Designing a nanobody against the RelE toxin

The target is RelE, the toxin of a toxin-antitoxin addiction module; the sequence shown may cover just one domain. The binding site spans helices rich in lysine and glutamate, several hydrophobic side chains among them, and the neighbouring N-terminal strand.

Target sequence: MYEAVFSNEFKKQLKKLKKKDKSMYERLEKKIKNILIEPSHFKHLRNVLKDEQRTQLGPFVLRFKVSENRIYFITFRHHDFAY

Starting nanobody: QVQLVESGGGVVQAGGSLRLSCAASGSYFDVFLMAWYRQAPGNVRRLVAAIFSLTGSTNYEDSVRGRFTISRDNAENTVSLQMNSLKPEDTAIYYCNVNNFNGGPIQDAGSWGQGTQVTVSS

All structures and binding effects here come from computer prediction, and none from laboratory measurement. Residues are numbered sequentially along each chain, without an antibody numbering scheme. Substitutions are always in the binder, and each mutant is made from and compared with the parent, the best design so far.

1. Problem: A50 in CDR2 rests against target M1. Could A50G cost the binder some of its grip? Solution: Yes, the predicted grip loosens, and A50 stays. The mutant cannot be placed reliably on the target. Glycine may both remove a small hydrophobic contact and make the backbone too flexible here.

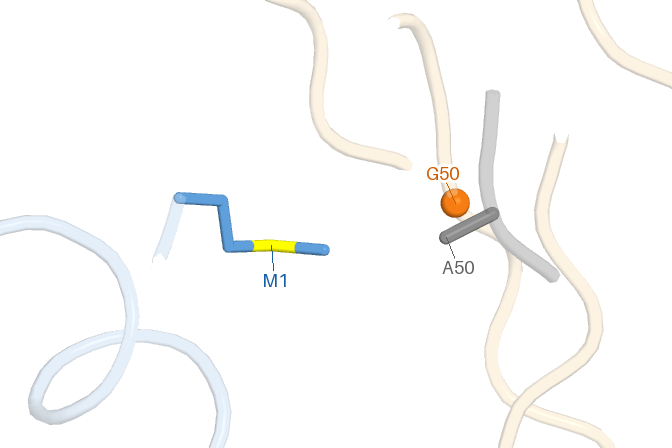
A50G beside target M1, with the old side chain in gray, the new residue in orange and the target in blue. Each close-up shows one of several predicted models, with close polar atoms joined by dashes; the text goes by what most predictions agree on, which may be fewer bonds.

2. Problem: F32 in CDR1 sits among target F6, L14, Y25, E29 and I32. Would you expect F32Y to help the binder engage? Solution: No, it is predicted to hinder engagement and is dropped. Its binding geometry is uncertain, but the added hydroxyl is probably costly to bury in this largely nonpolar patch.

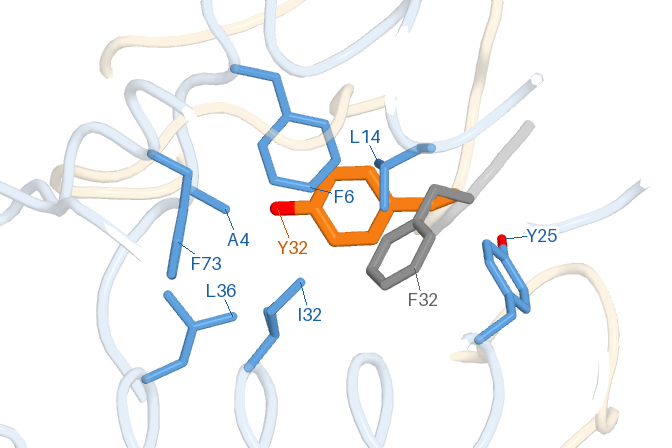
F32Y overlaid on the parent's pose, near target F6, L14, Y25 and I32.

3. Problem: F52 in CDR2 lies against target E29 and K33, while F101 in CDR3 meets target K11, L14, K15 and Y25. Would F52T with F101W make binding worse or better? Solution: Worse, by prediction, so neither is kept. No dependable complex emerges. Threonine may cover too little surface or tryptophan may be too bulky, and this mutant cannot separate the two.

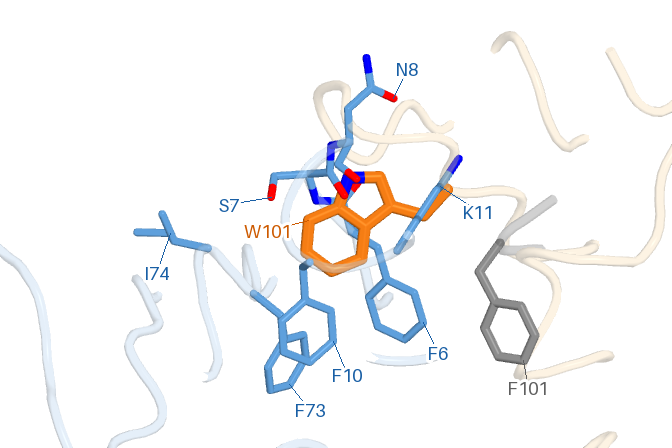
F101W overlaid on the parent's pose, near target F6, N8, F10 and K11.

4. Problem: Binder F32 occupies the patch around target F6 and L14. L54 in CDR2 touches target Y25 and E26 and makes a backbone hydrogen bond to target E29. Briefly: F32E plus L54A, and binding? Solution: The pair impairs predicted binding and is set aside. The new contacts are uncertain, but burying a charge and trimming a leucine are both plausible costs.

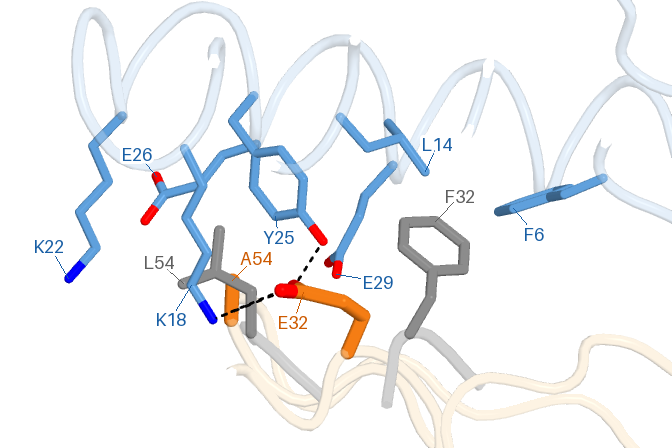
F32E and L54A with target F6, L14, Y25, E26 and E29.

5. Problem: S53 in CDR2 only grazes target Y25 and E29. Could S53G weaken the binder's grip? Solution: No, the modelled grip tightens, and this mutant becomes the parent. G53 just brushes target E29, while binder L33 gains a contact with target M1. The benefit is probably indirect, with glycine letting the loop settle more comfortably.

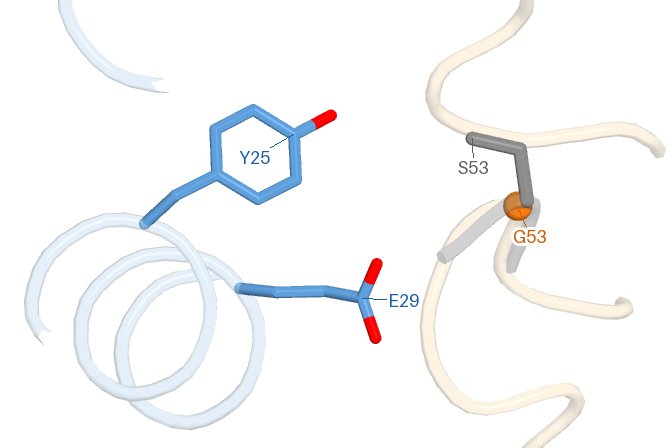
S53G with target Y25 and E29.

6. Problem: T55 in CDR2 touches target E26 and E29, hydrogen bonding to the latter through both backbone and side chain. Would you expect T55I to help engagement? Solution: No, it is expected to hinder it, and T55 stays. Isoleucine keeps the packing and backbone bond and reaches target K30, while binder G104 gains a backbone hydrogen bond to target N8. These gains apparently do not replace the bond from threonine's hydroxyl to the glutamate.

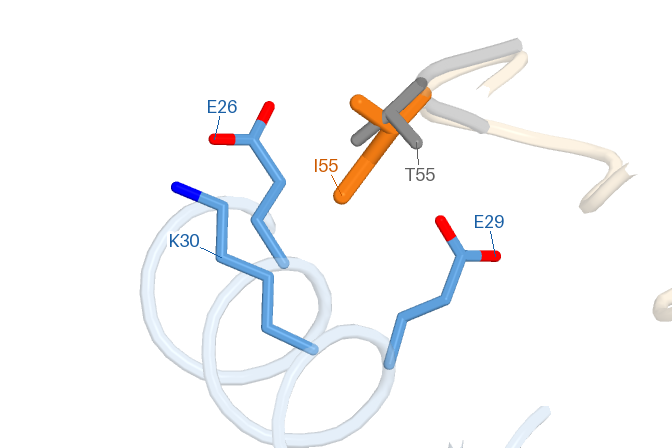
T55I with target E26, E29 and K30.

7. Problem: D30 in CDR1 forms a salt bridge with target K18. In CDR3, D108 pairs with target K11 and shares a backbone hydrogen bond with target F6, while A109 skims target E3, A4 and V5. Would D30N, D108L and A109D together make binding worse or better? Solution: Far worse in the prediction, and all are discarded. With no trustworthy geometry, the likely suspects are the removal of salt-bridging charges and a new acid near target E3.

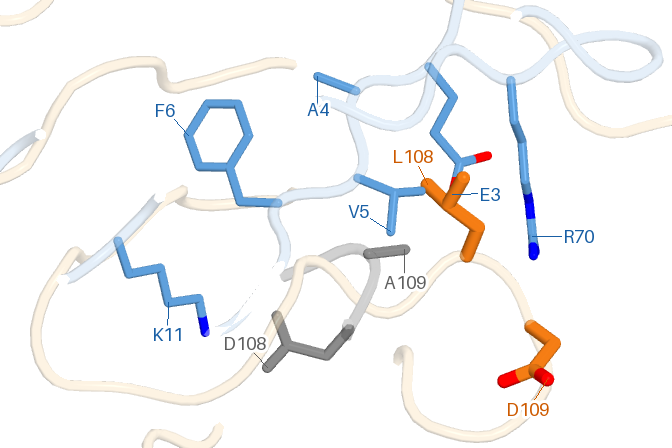
D108L and A109D overlaid on the parent's pose, near target E3, V5, F6 and K11.

8. Problem: Binder L54 lies along target K22, Y25 and E26, its backbone bonded to target E29. Briefly: L54I and binding? Solution: It impairs computed binding, so leucine stays. The mutant's placement is unclear. Isoleucine is the same size but branches nearer the backbone, which may suit this loop poorly.

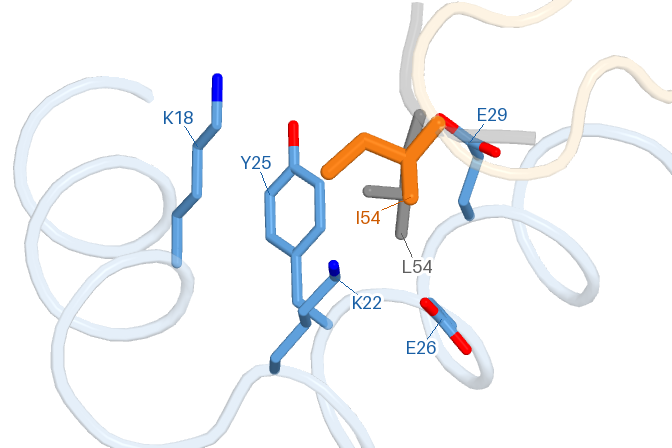
L54I with target K22, Y25, E26 and E29.

9. Problem: Q107 in CDR3 leans on target S7. Could Q107N cost the binder some grip? Solution: No, the predicted grip stays about as before, and the parent is retained. The shorter asparagine only brushes target V5 and F6, suggesting that the serine contact contributes little.

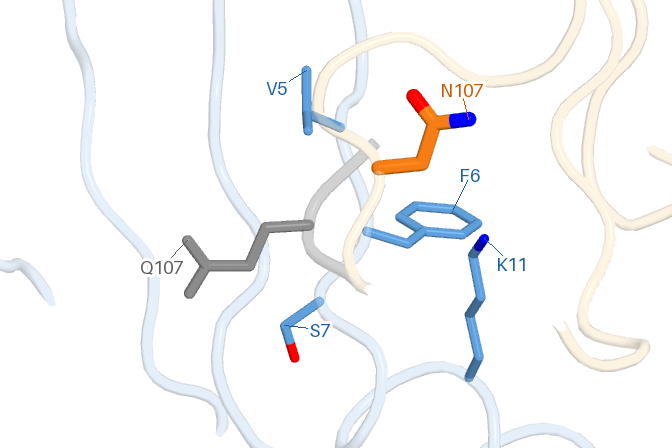
Q107N with target V5, F6 and S7.

10. Problem: G104 in CDR3 lightly touches target N8 and K11, and binder D108 holds target K11 and the backbone of target F6. Would you expect G104E with D108L to help engagement? Solution: No, the pair is predicted to hinder it and is dropped. E104 only grazes target K11, L108 finds no lasting partner, and binder W112 loses its contact with target E3. The new acid seems unable to replace the old salt bridge, though either substitution could be responsible.

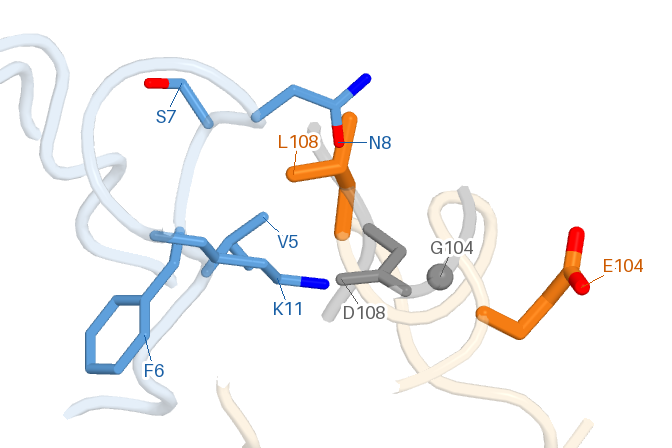
D108L and G104E with target F6, N8 and K11.

11. Problem: Binder D30 pairs with target K18, binder F32 fills the hydrophobic patch, and S57 in CDR2 hydrogen bonds to target K33. Would D30R, F32Y and S57T make binding worse or better? Solution: Far worse, as computed, and the parent stands. No reliable arrangement is found. F32Y is already unfavourable alone, and arginine facing a lysine may add repulsion; the part played by S57T is unknown.

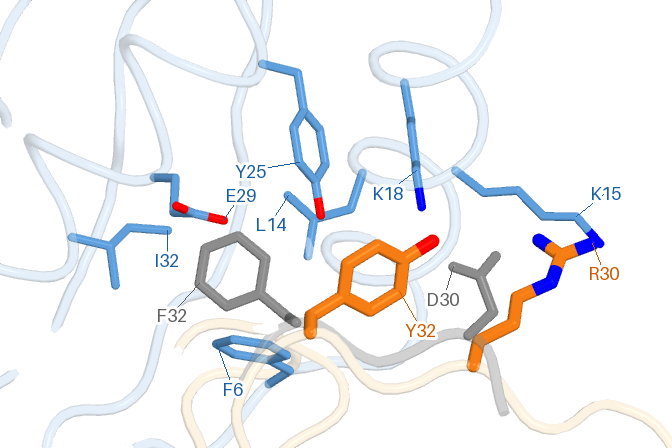
F32Y and D30R overlaid on the parent's pose, near target F6, L14, K15, K18 and Y25.

12. Problem: Binder F32 contacts target F6, L14, Y25, E29 and I32, and binder F101 contacts target K11, L14, K15, K18 and Y25. Briefly: F32L plus F101L, and binding? Solution: The pair greatly improves predicted binding and gives the new parent. L32 keeps target F6 and L14, and L101 keeps all its partners except target K18. Binder R45 gains a salt bridge to target E3, and binder F52 and N59 reach target I32 and K33 respectively, while binder L33 and A50 leave target M1. Less bulk may let the whole binder seat better, but this mutant alone cannot credit either leucine.

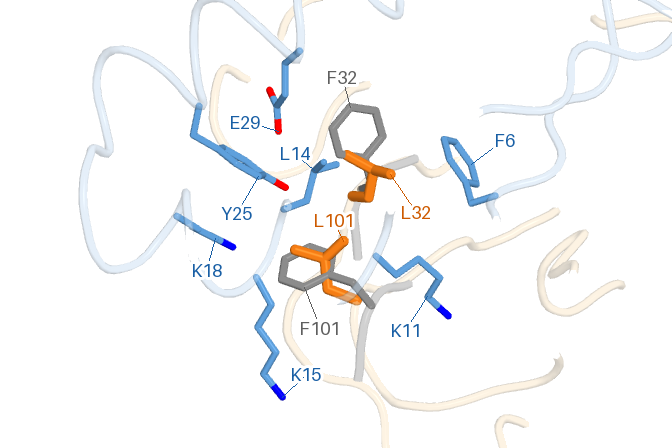
F101L and F32L with target F6, K11, L14, K15 and Y25.

13. Problem: Binder L32 rests on target F6 and L14. Could L32A cost the binder some grip? Solution: Yes, the modelled grip loosens sharply, and L32 stays. The complex becomes uncertain, probably because a methyl group is too small to fill the hydrophobic patch.

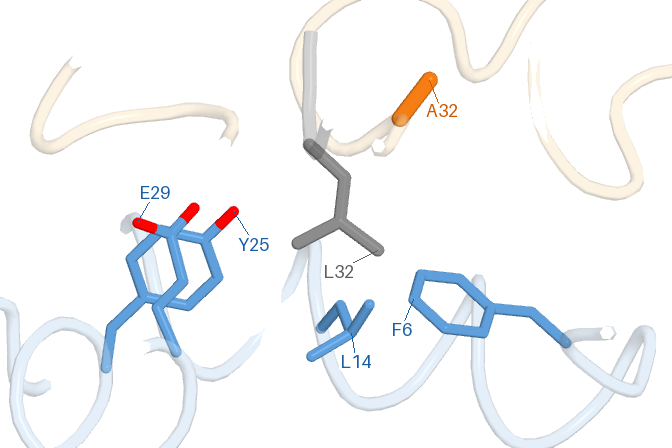
L32A with target F6, L14, Y25 and E29.

14. Problem: I106 in CDR3 makes a backbone-to-backbone hydrogen bond with target N8. Would you expect I106Y to help engagement? Solution: No, predicted engagement seems unaffected, and the parent is kept. Tyrosine makes no persistent contact, so that bond appears dispensable.

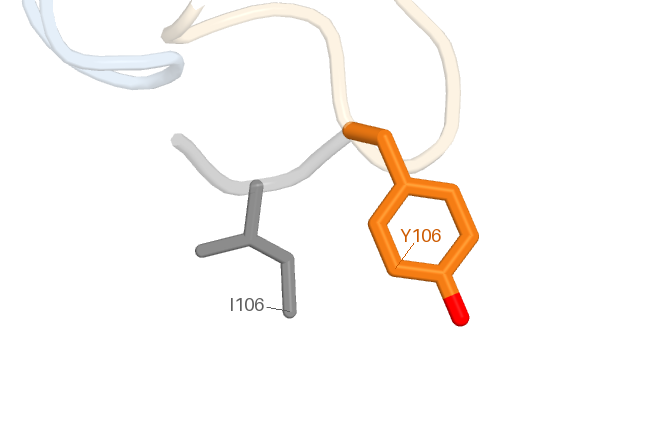
I106Y with the parent overlaid on the mutant's pose and no target residue close enough to draw.

15. Problem: Binder L101 nestles against target K11, L14, K15 and Y25. Would L101F make binding worse or better? Solution: Worse, by prediction, so leucine stays. The ring trades target K11 for K18 and keeps the other contacts. This reversal isolates position 101, where leucine probably fits the space better than a rigid ring.

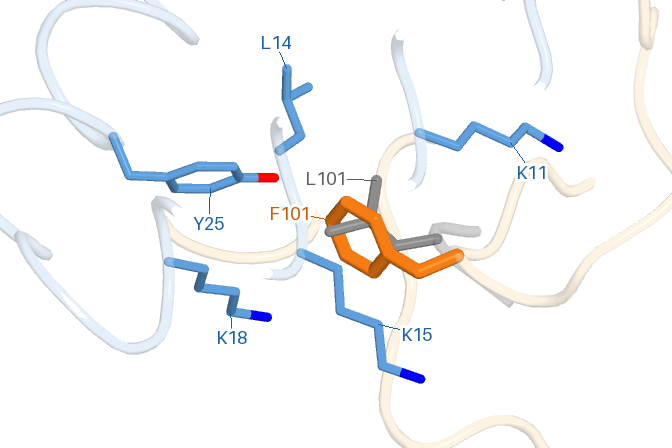
L101F with target K11, L14, K15, K18 and Y25.

16. Problem: Binder L32 touches target F6 and L14, and binder L101 touches target K11, L14, K15 and Y25. Briefly: L32F plus L101D, and binding? Solution: The pair severely impairs computed binding and is rejected. No credible placement emerges. Earlier parents accommodate F32, so suspicion falls on aspartate, whose charge would face target L14 and Y25 despite the lysines nearby.

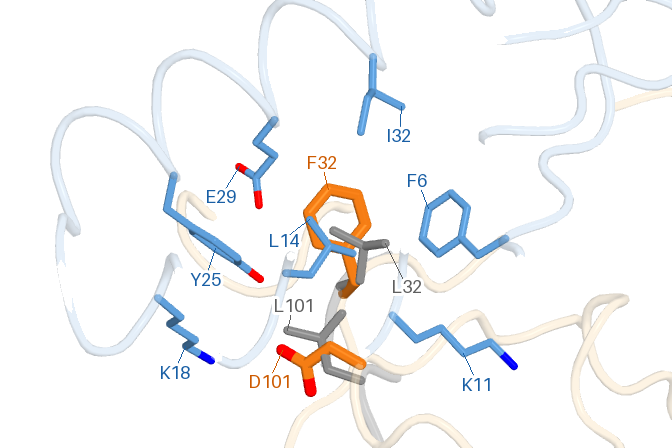
L32F and L101D with target F6, K11, L14 and Y25.

17. Problem: In this parent, binder Q107 lies against target Y72. Could Q107F loosen the binder's grip? Solution: No, the predicted grip is about the same, and Q107 stays. Phenylalanine keeps target Y72 and adds target V5 and S7. As with asparagine, changing these contacts seems to matter little.

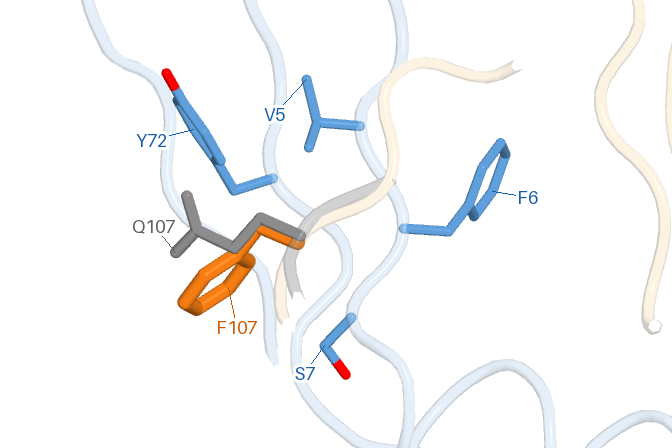
Q107F with target V5, S7 and Y72.

18. Problem: F29 in CDR1 has no stable target partner, binder L32 touches target F6 and L14, and G103 in CDR3 skims target K11. Would you expect F29D, L32F and G103V to help engagement? Solution: Yes, they are predicted to help, and all pass into the new parent. D29 remains unengaged, F32 regains target Y25, E29 and I32, and V103 settles against target N8 and K12. Binder N99 gains packing and a hydrogen bond at target A4, and binder L101 reaches target F6, while binder F52 and L54 lose target I32 and K22 respectively. Broader packing may explain the gain, but no single substitution can be credited.

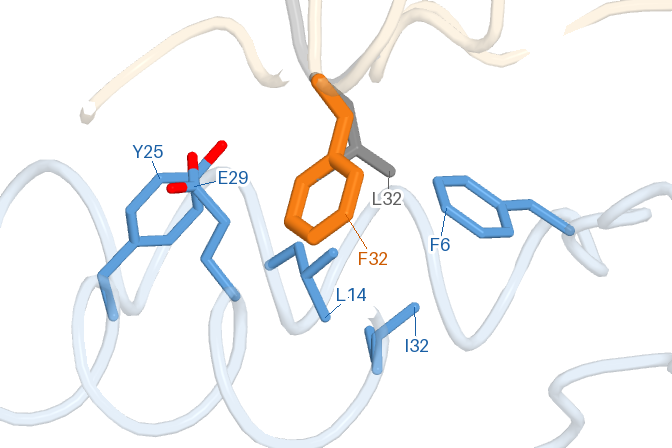
L32F with target F6, L14, Y25, E29 and I32.

19. Problem: L33 in CDR1 grazes target A4 and L36, and binder L54 meets target Y25, E26 and E29. N59 in CDR2 touches target M1, K33 and I37 and hydrogen bonds to that lysine's backbone. Would L33T, L54F and N59Y make binding worse or better? Solution: Neither, as modelled, so the parent stands. T33 loses touch, F54 adds target K18 and K22, and Y59 gives up target K33. Elsewhere, among other shifts, binder D108 gains a backbone bond with target F6 and binder Y37 leaves target E3. Gains and losses may cancel.

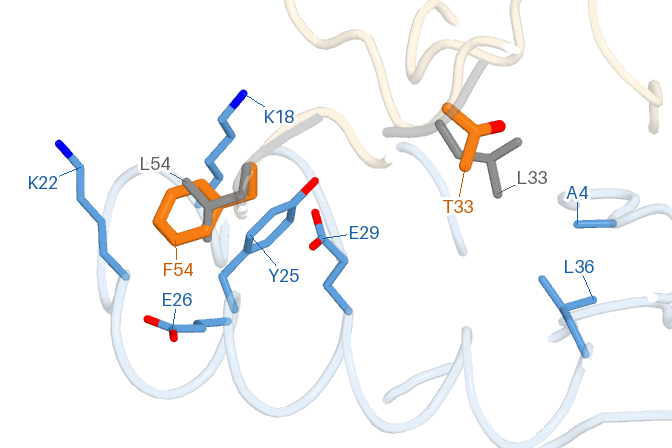
L54F and L33T with target A4, K18, K22, Y25, E26 and L36.

The best design overall is mutant 18, predicted with a confident interface and expected to bind far better than the start. It carries F29D, S53G, F101L and G103V, with position 32 back at phenylalanine.

Final nanobody: QVQLVESGGGVVQAGGSLRLSCAASGSYDDVFLMAWYRQAPGNVRRLVAAIFGLTGSTNYEDSVRGRFTISRDNAENTVSLQMNSLKPEDTAIYYCNVNNLNVGPIQDAGSWGQGTQVTVSS

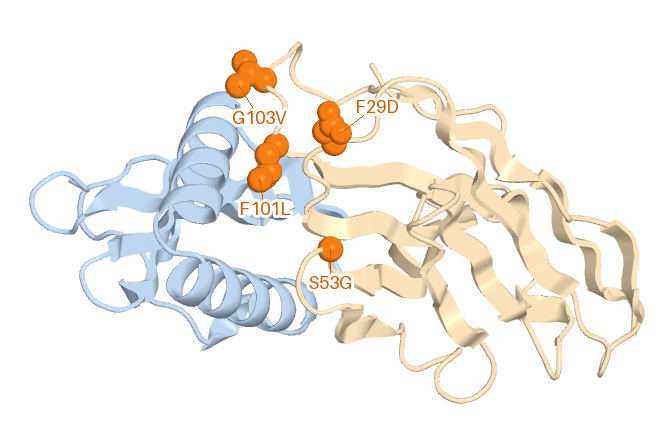
The final complex, with the target pale blue, the binder pale orange and the side chains that differ from the start as orange spheres.

The predictions favour a hydrophobic core in which binder positions 32 and 101 cover target F6, L14 and Y25. Position 32 suits phenylalanine or leucine, while alanine and tyrosine fare poorly. Position 101 does better with leucine than with phenylalanine, and every mutant with an acid at either position loses ground, though always alongside another substitution.

Around this core, the predictions favour binder T55 hydrogen bonding to target E29, glycine at binder position 53, alanine over glycine at 50 and leucine over isoleucine at 54. In the final model, binder D30 pairs with target K15 and K18, binder F52 and N59 meet target K33, binder N99 bonds to the backbone of target A4, and binder V103 covers target N8 and K12. The binder's framework residues Y37, L47 and W112 lie against the target's N-terminal stretch. Mutants that remove the binder's acids at 30 or 108 all fare worse, in combination with other changes, so keeping both is the safer choice. Binder positions 106 and 107 tolerate the substitutions tried but show no predicted gain.